# Reading a nanobody interface with a DUF47 protein

The target was a DUF47 domain-containing protein from Sphingomonadales. Its binding site lay across helices that mix small nonpolar residues with polar and charged ones.

Target sequence: MFGWFQRLLPHSGDFYVLFERHSASLIGAAEALVSLTGGEGERAAHLRTIRDQEHAADEVIRETLHEVRQTFLAPFDRGAITSLIGSMDDTIDEMNKTASAIELFEVREFDSQMAQIAQLVLDACRLIAEAMPQLRDIERNGRRLHELTARLVKLEGEVDVLHDTGMKAVFQAQKASPDPLGFMVSREIYKHLERIADAFEDVANEIDSLVIDHG

Starting nanobody: QVQLQESGGGLVQAGGSLRLSCAASGTIFSIYTMGWYRQAPGKEREFVATIASDGRTDYADSVKGRFTISRDNAKNTVYLQMNSLKPEDTAVYYCAVAVKDTYTGKPYVLYWGQGTQVTVSS

Modelled complex:
């Protein structure tokens, strides 16, 4: 008797929980990236944490796509749901690619600019995580959501500056004491760090689109 | 800007009581988990208590039965009532705004307060 009743009720409401779960994985991976680039704790444990958080985030995106196909009462446009979770997933995917490059090239020491970028990535992940519960009432929360996305865009701009400053320092050091392998590795790590910021800027753009569509 | 301002810290004799307050502004605090953490000199910051948006509480084992967390959403304020204080409770106490991972139950801190010193003398 209860089984047929449950099958008649629409499956609903879990997208916000899924966004919140994904943002928790963003924070977990970013915290490990900050620890890794700051030389805190065990390098191998931090690399493993980033990979594990990315795997947890993959489970969330798979569950989200499944729910999109099965729900009758989506809270907003299904394309907007998949675009938002996709941009969030790109953010942690780039963190995992950064970790993979660090492991592959055996990077054990990090420039101060690299550590600063990792901290800005963590700051961005916290802003995304603040935004996710507020999506439950975009009409009421639209002003705060836009304040959060504006801060995300500003953080991306700060990453660009740190990237350029760091790469300039590496280039100048190479002129004084050439180490082409070290230069190539440094350039690779800076490239991956910058891509994380591009991804979290895309999240800001998706949130802004939602605010505009519901305002 | 999000601001968290702790108050109510101070010096107290062992066995005494203190009540910490944290006034919050700059976001919609009623939808987040609020919490208290502490850091003793030379130690890592540790969890003390959280209170979820629906009022559910969680406590570190070391403070269960002695500390009570509460919140007043109308005032955007979270409280920590600390009874039966021990010298081991000496620390800087930090207010926190967090989201909870509904899968693991772990809080992830978004914002920290400035901290308030609690000192418990023997």
């Amino acid at each position: 008797m209860f089984g047929w009743f449950q099958r008649l009720l629409p499956h609903s409401g879990d997208f916000y929980v899924l966004f919140e779960r994904h943002s928790a994985s963003l924070i977990g991976a970013a915290e490990a990236l900050v620890s890794l680039t700051g030389g805190e704790g065990e390098r191998a444990a931090h690399l493993r944490t980033i990979r594990d958080q990315e795997h947890a985030a993959d489970e969330v995106i798979r569950e989200t796509l499944h729910e999109v196909r099965q729900t009758f009462l989506a809270p907003f446009d299904r394309g907007a749901i998949t675009s938002l979770i996709g941009s969030m997933d790109d953010t942690i995917d780039e963190m995992n690619k950064t970790a993979s490059a660090i492991e592959l090239f055996e990077v054990r020491e990090f420039d101060s600019q690299m550590a600063q970028i990792a901290q800005l990535v963590l700051d961005a992940c916290r802003l995304i995580a603040e935004a996710m519960p507020q999506l439950r009432d975009i009409e009421r929360n639209g002003r705060r959501l836009h304040e959060l996305t504006a801060r995300l865009v500003k953080l991306e701009g700060e990453v660009d500056v740190l990237h350029d400053t760091g790469m300039k320092a590496v280039f100048q050091a190479q002129k004084a004491s050439p180490d082409p392998l070290g230069f190539m590795v440094s350039r690779e790590i800076y490239k991956h760090l910058e891509r994380i910021a591009d991804a979290f800027e895309d999240v800001a753009n998706e949130i802004d689109s939602l605010v505009i569509d519901h305002g | 800007q999000v601001q968290l301002q702790e108050s109510g810290g101070g010096l107290v004799q062992a066995g005494g009581s203190l009540r910490l307050s944290c006034a919050a502004s700059g976001t919609i605090f009623s939808i987040y988990t609020m919490g208290w953490y502490r850091q003793a000199p030379g130690k890592e910051r540790e969890f003390v208590a959280t209170i979820a948006s629906d009022g559910r509480t969680d406590y570190a084992d070391s403070v269960k039965g002695r500390f009570t967390i509460s919140r007043d959403n109308a005032k955007n304020t979270v409280y920590l009532q600390m009874n039966s204080l021990k010298p081991e409770d000496t620390a800087v106490y930090y207010c926190a705004v967090a989201v909870k991972d509904t899968y693991t139950g772990k809080p992830y801190v978004l914002y920290w307060g400035q901290g308030t010193q609690v000192t418990v003398s023997s």

Every structure and binding verdict here came from computation rather than measurement. Residues are numbered sequentially along each chain, not by an antibody scheme. Each round mutated the working design, meaning the best binder so far.

## CDR1 and the surface around target Glu130

Round 1 combined Thr27 to Tyr in the CDR1 loop with Asp101 to Leu in CDR3, making predicted binding far inferior to the starting design's. Thr27 had hydrogen-bonded to target Glu130, and Asp101 had rested against target Ala24. The variant could not be placed reliably, and neither mutation could be blamed alone.

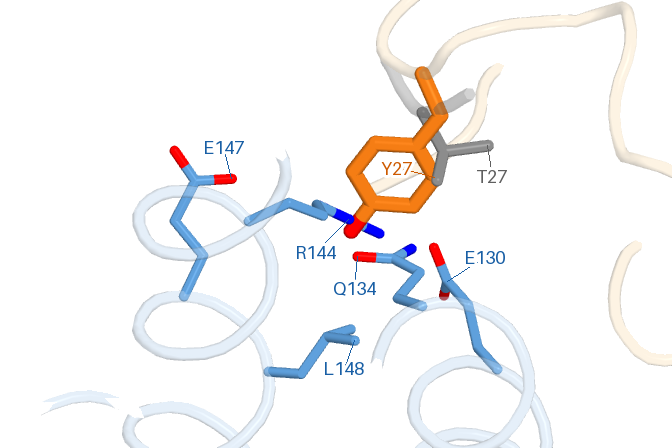
Thr27 to Tyr on the earlier pose, with the old side chain gray, the new one orange, and target residues including Glu130 and Arg144 blue. In every panel, a dashed line is a polar contact in that particular model; the text follows the consensus of the predictions, so the two can differ.

The Ile31 to Leu form in round 2 was predicted to grip far more tightly and became the working design. Both side chains lay against target Pro133 and Gln134. Elsewhere, binder Val99 reached target Ala129, and binder Tyr108 gained contact with target Gly28 and a hydrogen bond to Gln53, while binder Gly26 lost its backbone bond to target Arg144. Leucine branches farther from the backbone, which may have let the loops settle better.

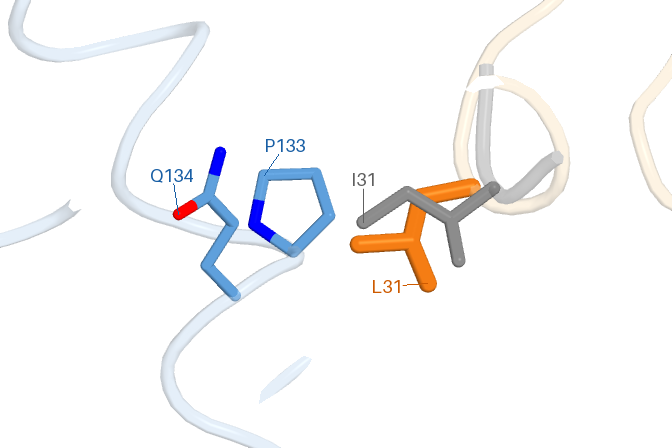
Ile31 to Leu beside target Pro133 and Gln134.

With Tyr32 to Gly in round 3, the modelled interaction lost much of its strength. The tyrosine had pressed against target Glu130 and Pro133 while hydrogen-bonding to the Glu130 backbone and Gln134. Glycine offers neither ring nor hydroxyl, which probably explained why no dependable pose emerged.

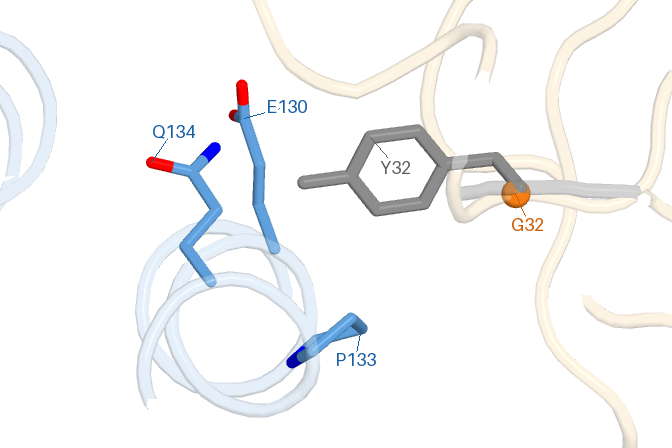
Tyr32 to Gly on the earlier pose, with target Glu130, Pro133 and Gln134.

## The aromatic residues of CDR3

Round 4, Tyr103 to Phe with Tyr111 to Phe, read as a large loss for predicted binding. In a shifted pose, residue 103 went from grazing target Arg21 to lying against Asp52 and Ala56. Phe111 still touched target Glu130, but both it and binder Thr27 lacked the earlier hydrogen bonds there.

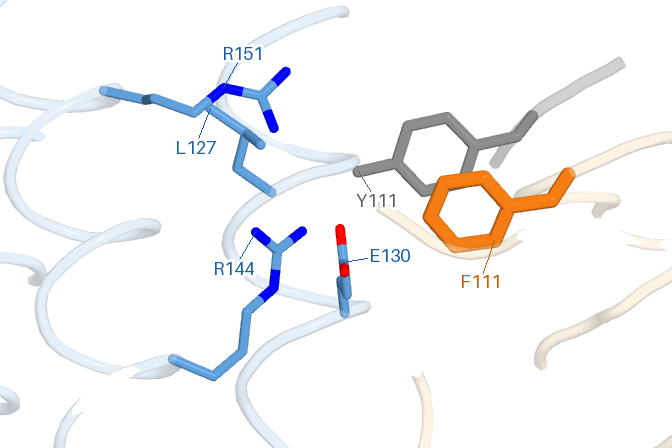
Tyr111 to Phe among target Leu127, Glu130, Arg144 and Arg151.

In round 5, Tyr111 to Phe alone made the binder far inferior in computed binding. The ring stayed against target Glu130, but the hydrogen bonds from binder positions 111 and 27 vanished again, and new contacts elsewhere did not compensate. The hydroxyl appeared to matter as a partner for that acidic residue.

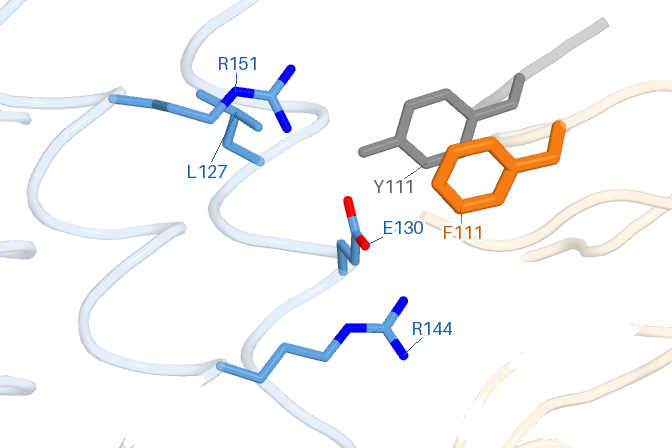
Tyr111 to Phe near target Glu130, Leu127 and Arg151.

The Tyr103 to Phe form in round 6 was expected to hold the target far less tightly. Tyr103 had only brushed target Arg21, yet the variant had no trustworthy placement. The contacts did not explain so large a drop.

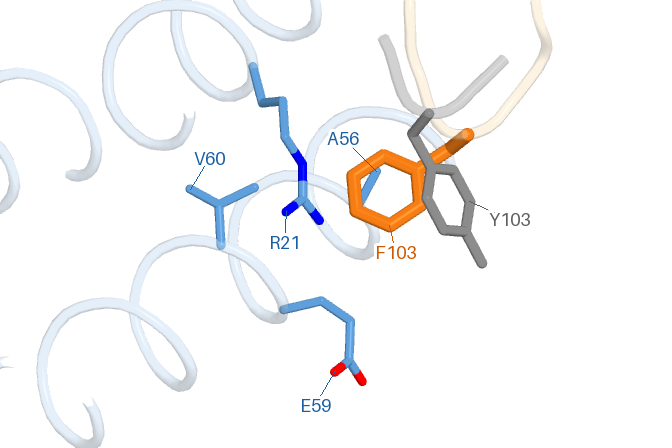
Tyr103 to Phe with target Arg21, Ala56, Glu59 and Val60.

## Nonpolar contacts in both loops

Round 7 paired Ile28 to Gln with Leu31 to Val, and the predicted interaction weakened sharply. Ile28 had leaned on target Gln134 and Asn141, whereas Gln28 hydrogen-bonded to target Asp137 and Asn141 and touched Arg140. Val31 kept leucine's partners and added target Arg136. However, the pose shifted and hydrogen bonds to target Glu130 and Arg126 were lost elsewhere, so local gains may have cost the overall fit.

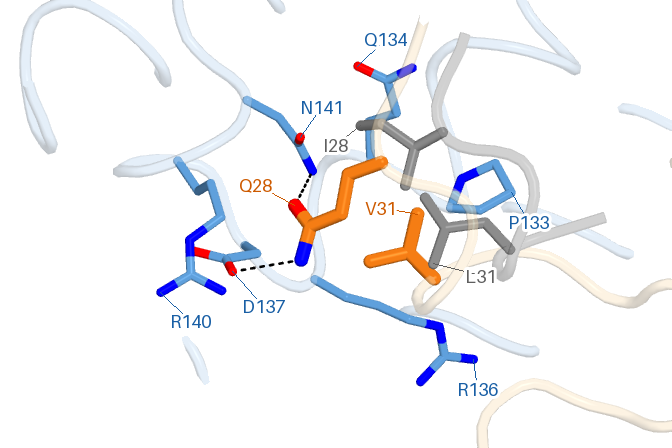
Ile28 to Gln and Leu31 to Val with target Pro133, Gln134, Asp137 and Asn141.

Leu110 to Asp in round 8 amounted to a heavy loss for modelled binding. Leucine had nestled against target Arg126 and Glu130, and the variant found no convincing pose. Aspartate could in principle pair with the arginine, but it removed nonpolar surface and may have repelled the glutamate.

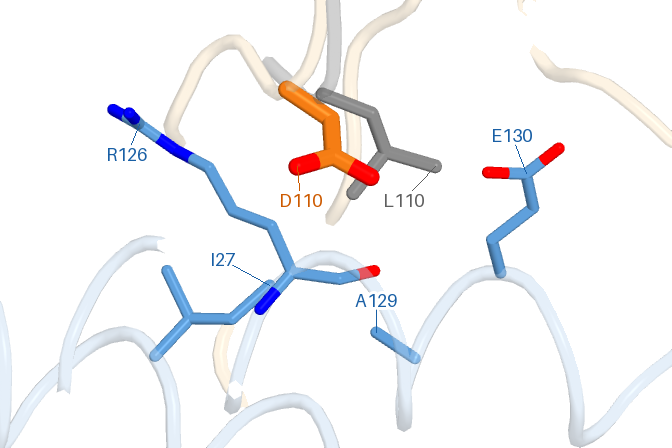
Leu110 to Asp on the earlier pose, near target Arg126 and Glu130.

In round 9, Tyr103 to Phe with Pro107 to Tyr made the binder superior in predicted binding, and both mutations joined the working design. Residue 103 traded its faint touch on target Arg21 for Asp52 and Ala56, while neither residue at 107 made steady contact. Binder Asp101 gained a hydrogen bond to target Gln53 and binder Val99 met target Ala24, although some CDR1 contacts were lost.

Since Phe103 alone had fared badly, replacing the rigid proline may have let the loop accommodate it. Tyr107 was never tried alone.

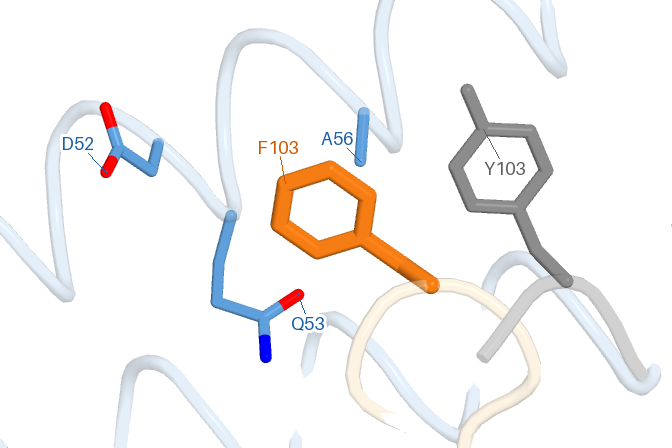
Tyr103 to Phe, with the old binder laid onto the new pose, beside target Asp52, Gln53 and Ala56.

## CDR3 between target Ala24 and Arg126

The round 10 form, Ile28 to Leu with Tyr108 to Phe, had a far looser predicted grip. Ile28 had touched target Arg140, and Tyr108 had covered target Ile27, Gly28 and Glu31 while hydrogen-bonding to Gln53. The missing hydroxyl was a plausible cause, but paired mutations and an uncertain pose left this unproven.

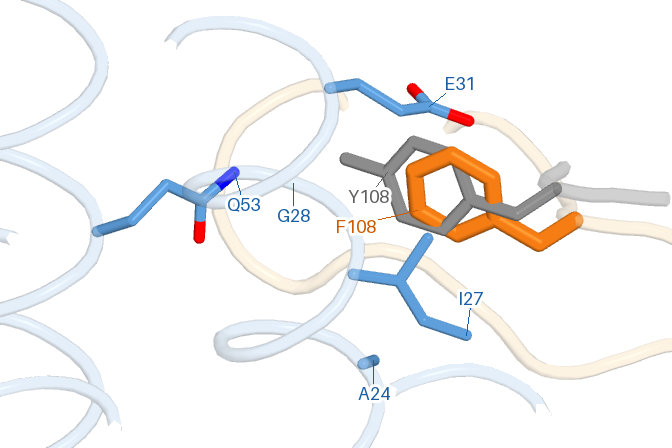
Tyr108 to Phe with target Ile27, Gly28, Glu31 and Gln53.

With Val109 to Lys in round 11, the computed interaction lost a great deal of strength. Valine had only skimmed target Arg126, and the variant's placement was unresolved. A positive charge near that arginine may have been unwelcome.

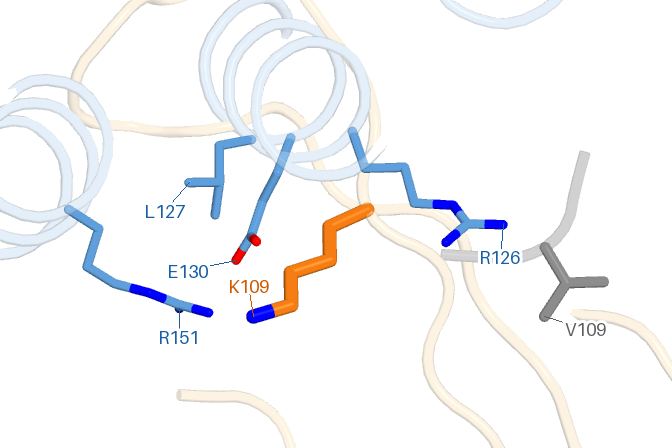
Val109 to Lys on the earlier pose, near target Arg126, Glu130 and Arg151.

Round 12, Thr102 to Ile with Tyr108 to Asn, counted as a major loss for predicted binding. Thr102 had scarcely reached target Arg21, whereas Tyr108 had spanned the patch around target Gly28. No reliable complex emerged. Asparagine was perhaps too small to replace the ring, though its effect was not isolated.

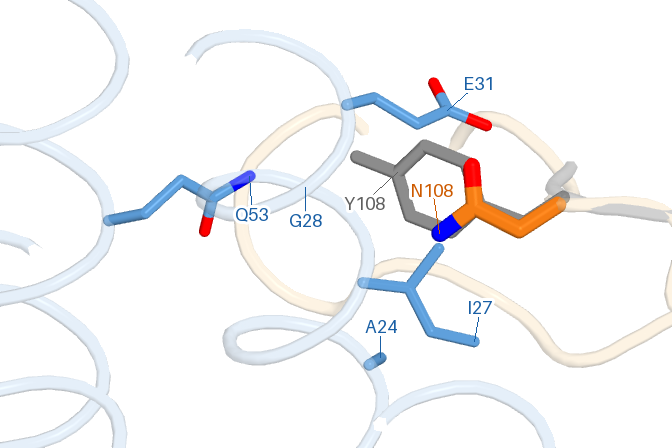
Tyr108 to Asn on the earlier pose, with target Ile27, Gly28, Glu31 and Gln53.

## From target Pro133 across to Ala56

In round 13, Gly26 to Thr with Leu31 to Ile left the binder inferior in modelled binding. In a different pose, position 26 lost its marginal contact with target Arg144, and residue 31 left target Gln134 and only grazed Pro133. This agreed with the earlier preference for leucine, although Thr26 may have contributed.

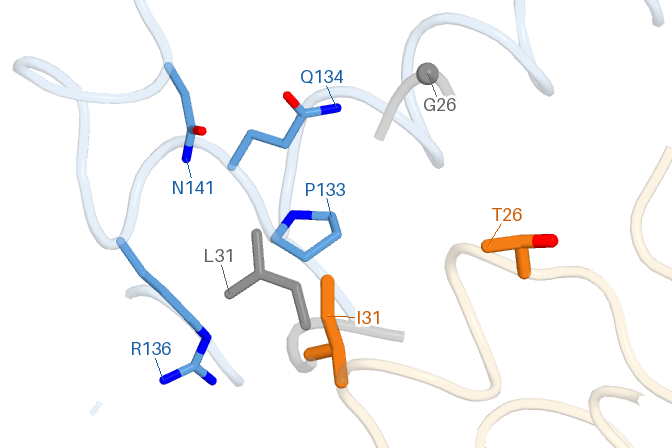
Gly26 to Thr and Leu31 to Ile with target Pro133, Gln134, Arg136 and Asn141.

The round 14 form, Ile28 to Leu with Phe103 to Asp, was predicted to grip far less tightly. Residue 28 loosened against target Arg140. Residue 103 left target Asp52 and Ala56 for a salt bridge with Arg21, and binder Asp101 lost its bond to target Gln53. The new charge pair apparently could not repay those losses.

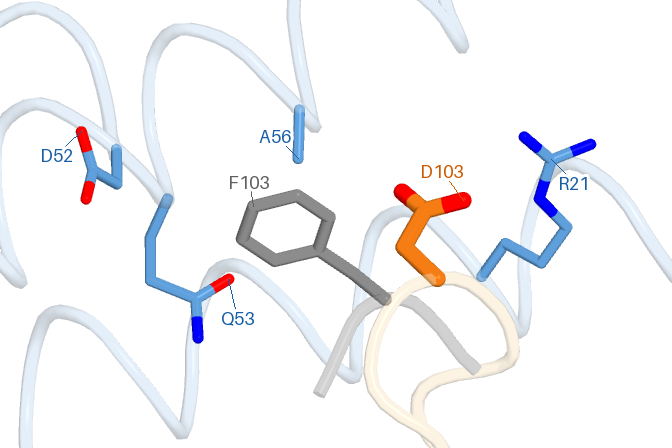
Phe103 to Asp with target Arg21, Asp52, Gln53 and Ala56.

With Val99 to Gln in round 15, the expected interaction weakened greatly. Valine had sat against target Ala24, and the variant lacked a credible pose. A longer, polar side chain probably suited this small nonpolar contact poorly.

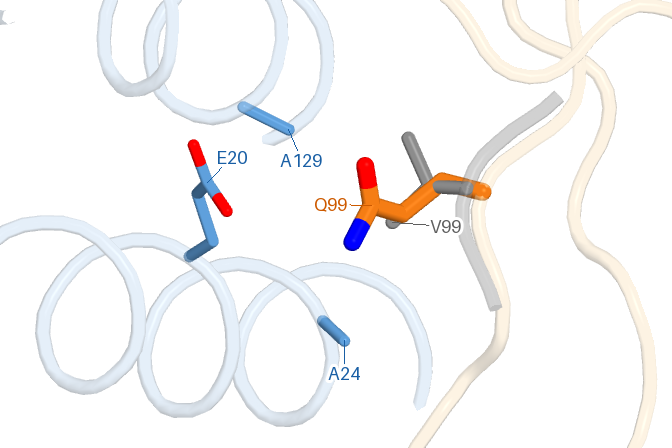
Val99 to Gln on the earlier pose, with target Glu20, Ala24 and Ala129.

Round 16, Thr104 to Leu with Tyr108 to Gln, was a large setback for predicted binding. Residue 104 went from brushing target Gln53 to resting on Ala56. Gln108 still hydrogen-bonded to target Gln53 and added Ser25 and Ala24, but abandoned the patch the ring had covered. The pose shifted, stripping contacts from binder Leu31 and Tyr32, so gains in CDR3 seemingly came at CDR1's expense.

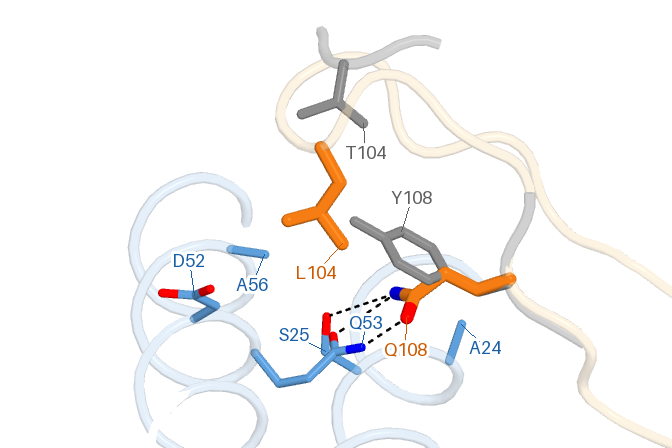
Thr104 to Leu and Tyr108 to Gln, with the old binder laid onto the new pose, near target Ala24, Ser25, Gln53 and Ala56.

In round 17, Phe103 to Ser made computed binding far inferior to the working design's. Contact with target Asp52 and Ala56 disappeared, and in a different pose the serine merely skirted target Ser12, Gly13 and Asp14. The ring had probably helped to orient this version of the loop.

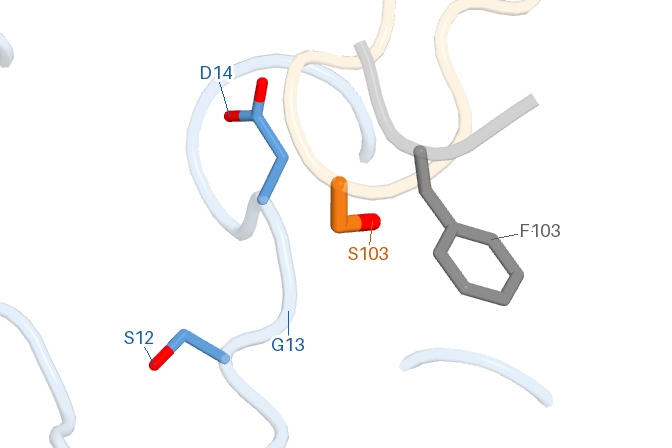
Phe103 to Ser, with the old binder laid onto the new pose, near target Ser12, Gly13 and Asp14.

## The whole interface

The best design carried Ile31 to Leu, Tyr103 to Phe and Pro107 to Tyr. It was predicted to bind far better than the start, with a confidently modelled interface.

Final sequence: QVQLQESGGGLVQAGGSLRLSCAASGTIFSLYTMGWYRQAPGKEREFVATIASDGRTDYADSVKGRFTISRDNAKNTVYLQMNSLKPEDTAVYYCAVAVKDTFTGKYYVLYWGQGTQVTVSS

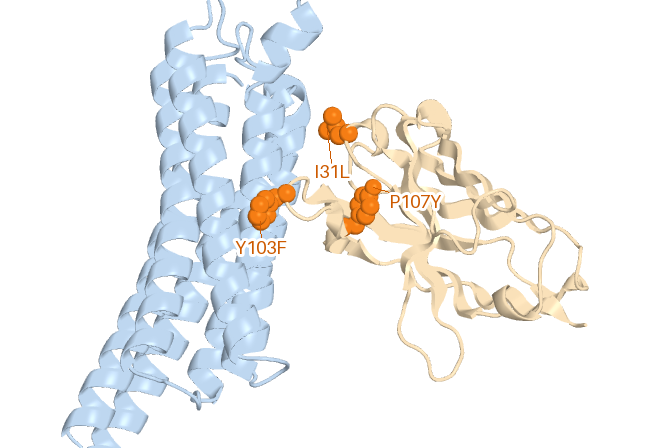
The final complex, with the target pale blue, the binder pale orange and the mutated side chains as orange spheres.

The predictions favored a binder anchored through both loops. Along target Arg126 to Gln134, they preferred leucines at binder positions 31 and 110 and hydrogen-bonding tyrosines at 32 and 111. Around target Ala24, Gly28 and Gln53, they favored the binder's compact, nonpolar Val99 and broad Tyr108, with Asp101 adding a hydrogen bond. Binder Phe103 suited target Asp52 and Ala56, but was favored only alongside Tyr107.

They disfavored shrinking the aromatic anchors, removing the hydroxyl of binder Tyr111, and introducing Gln99, Lys109 or Asp110 in place of nonpolar residues. A new hydrogen bond or salt bridge was no guarantee of better predicted binding when established contacts gave way.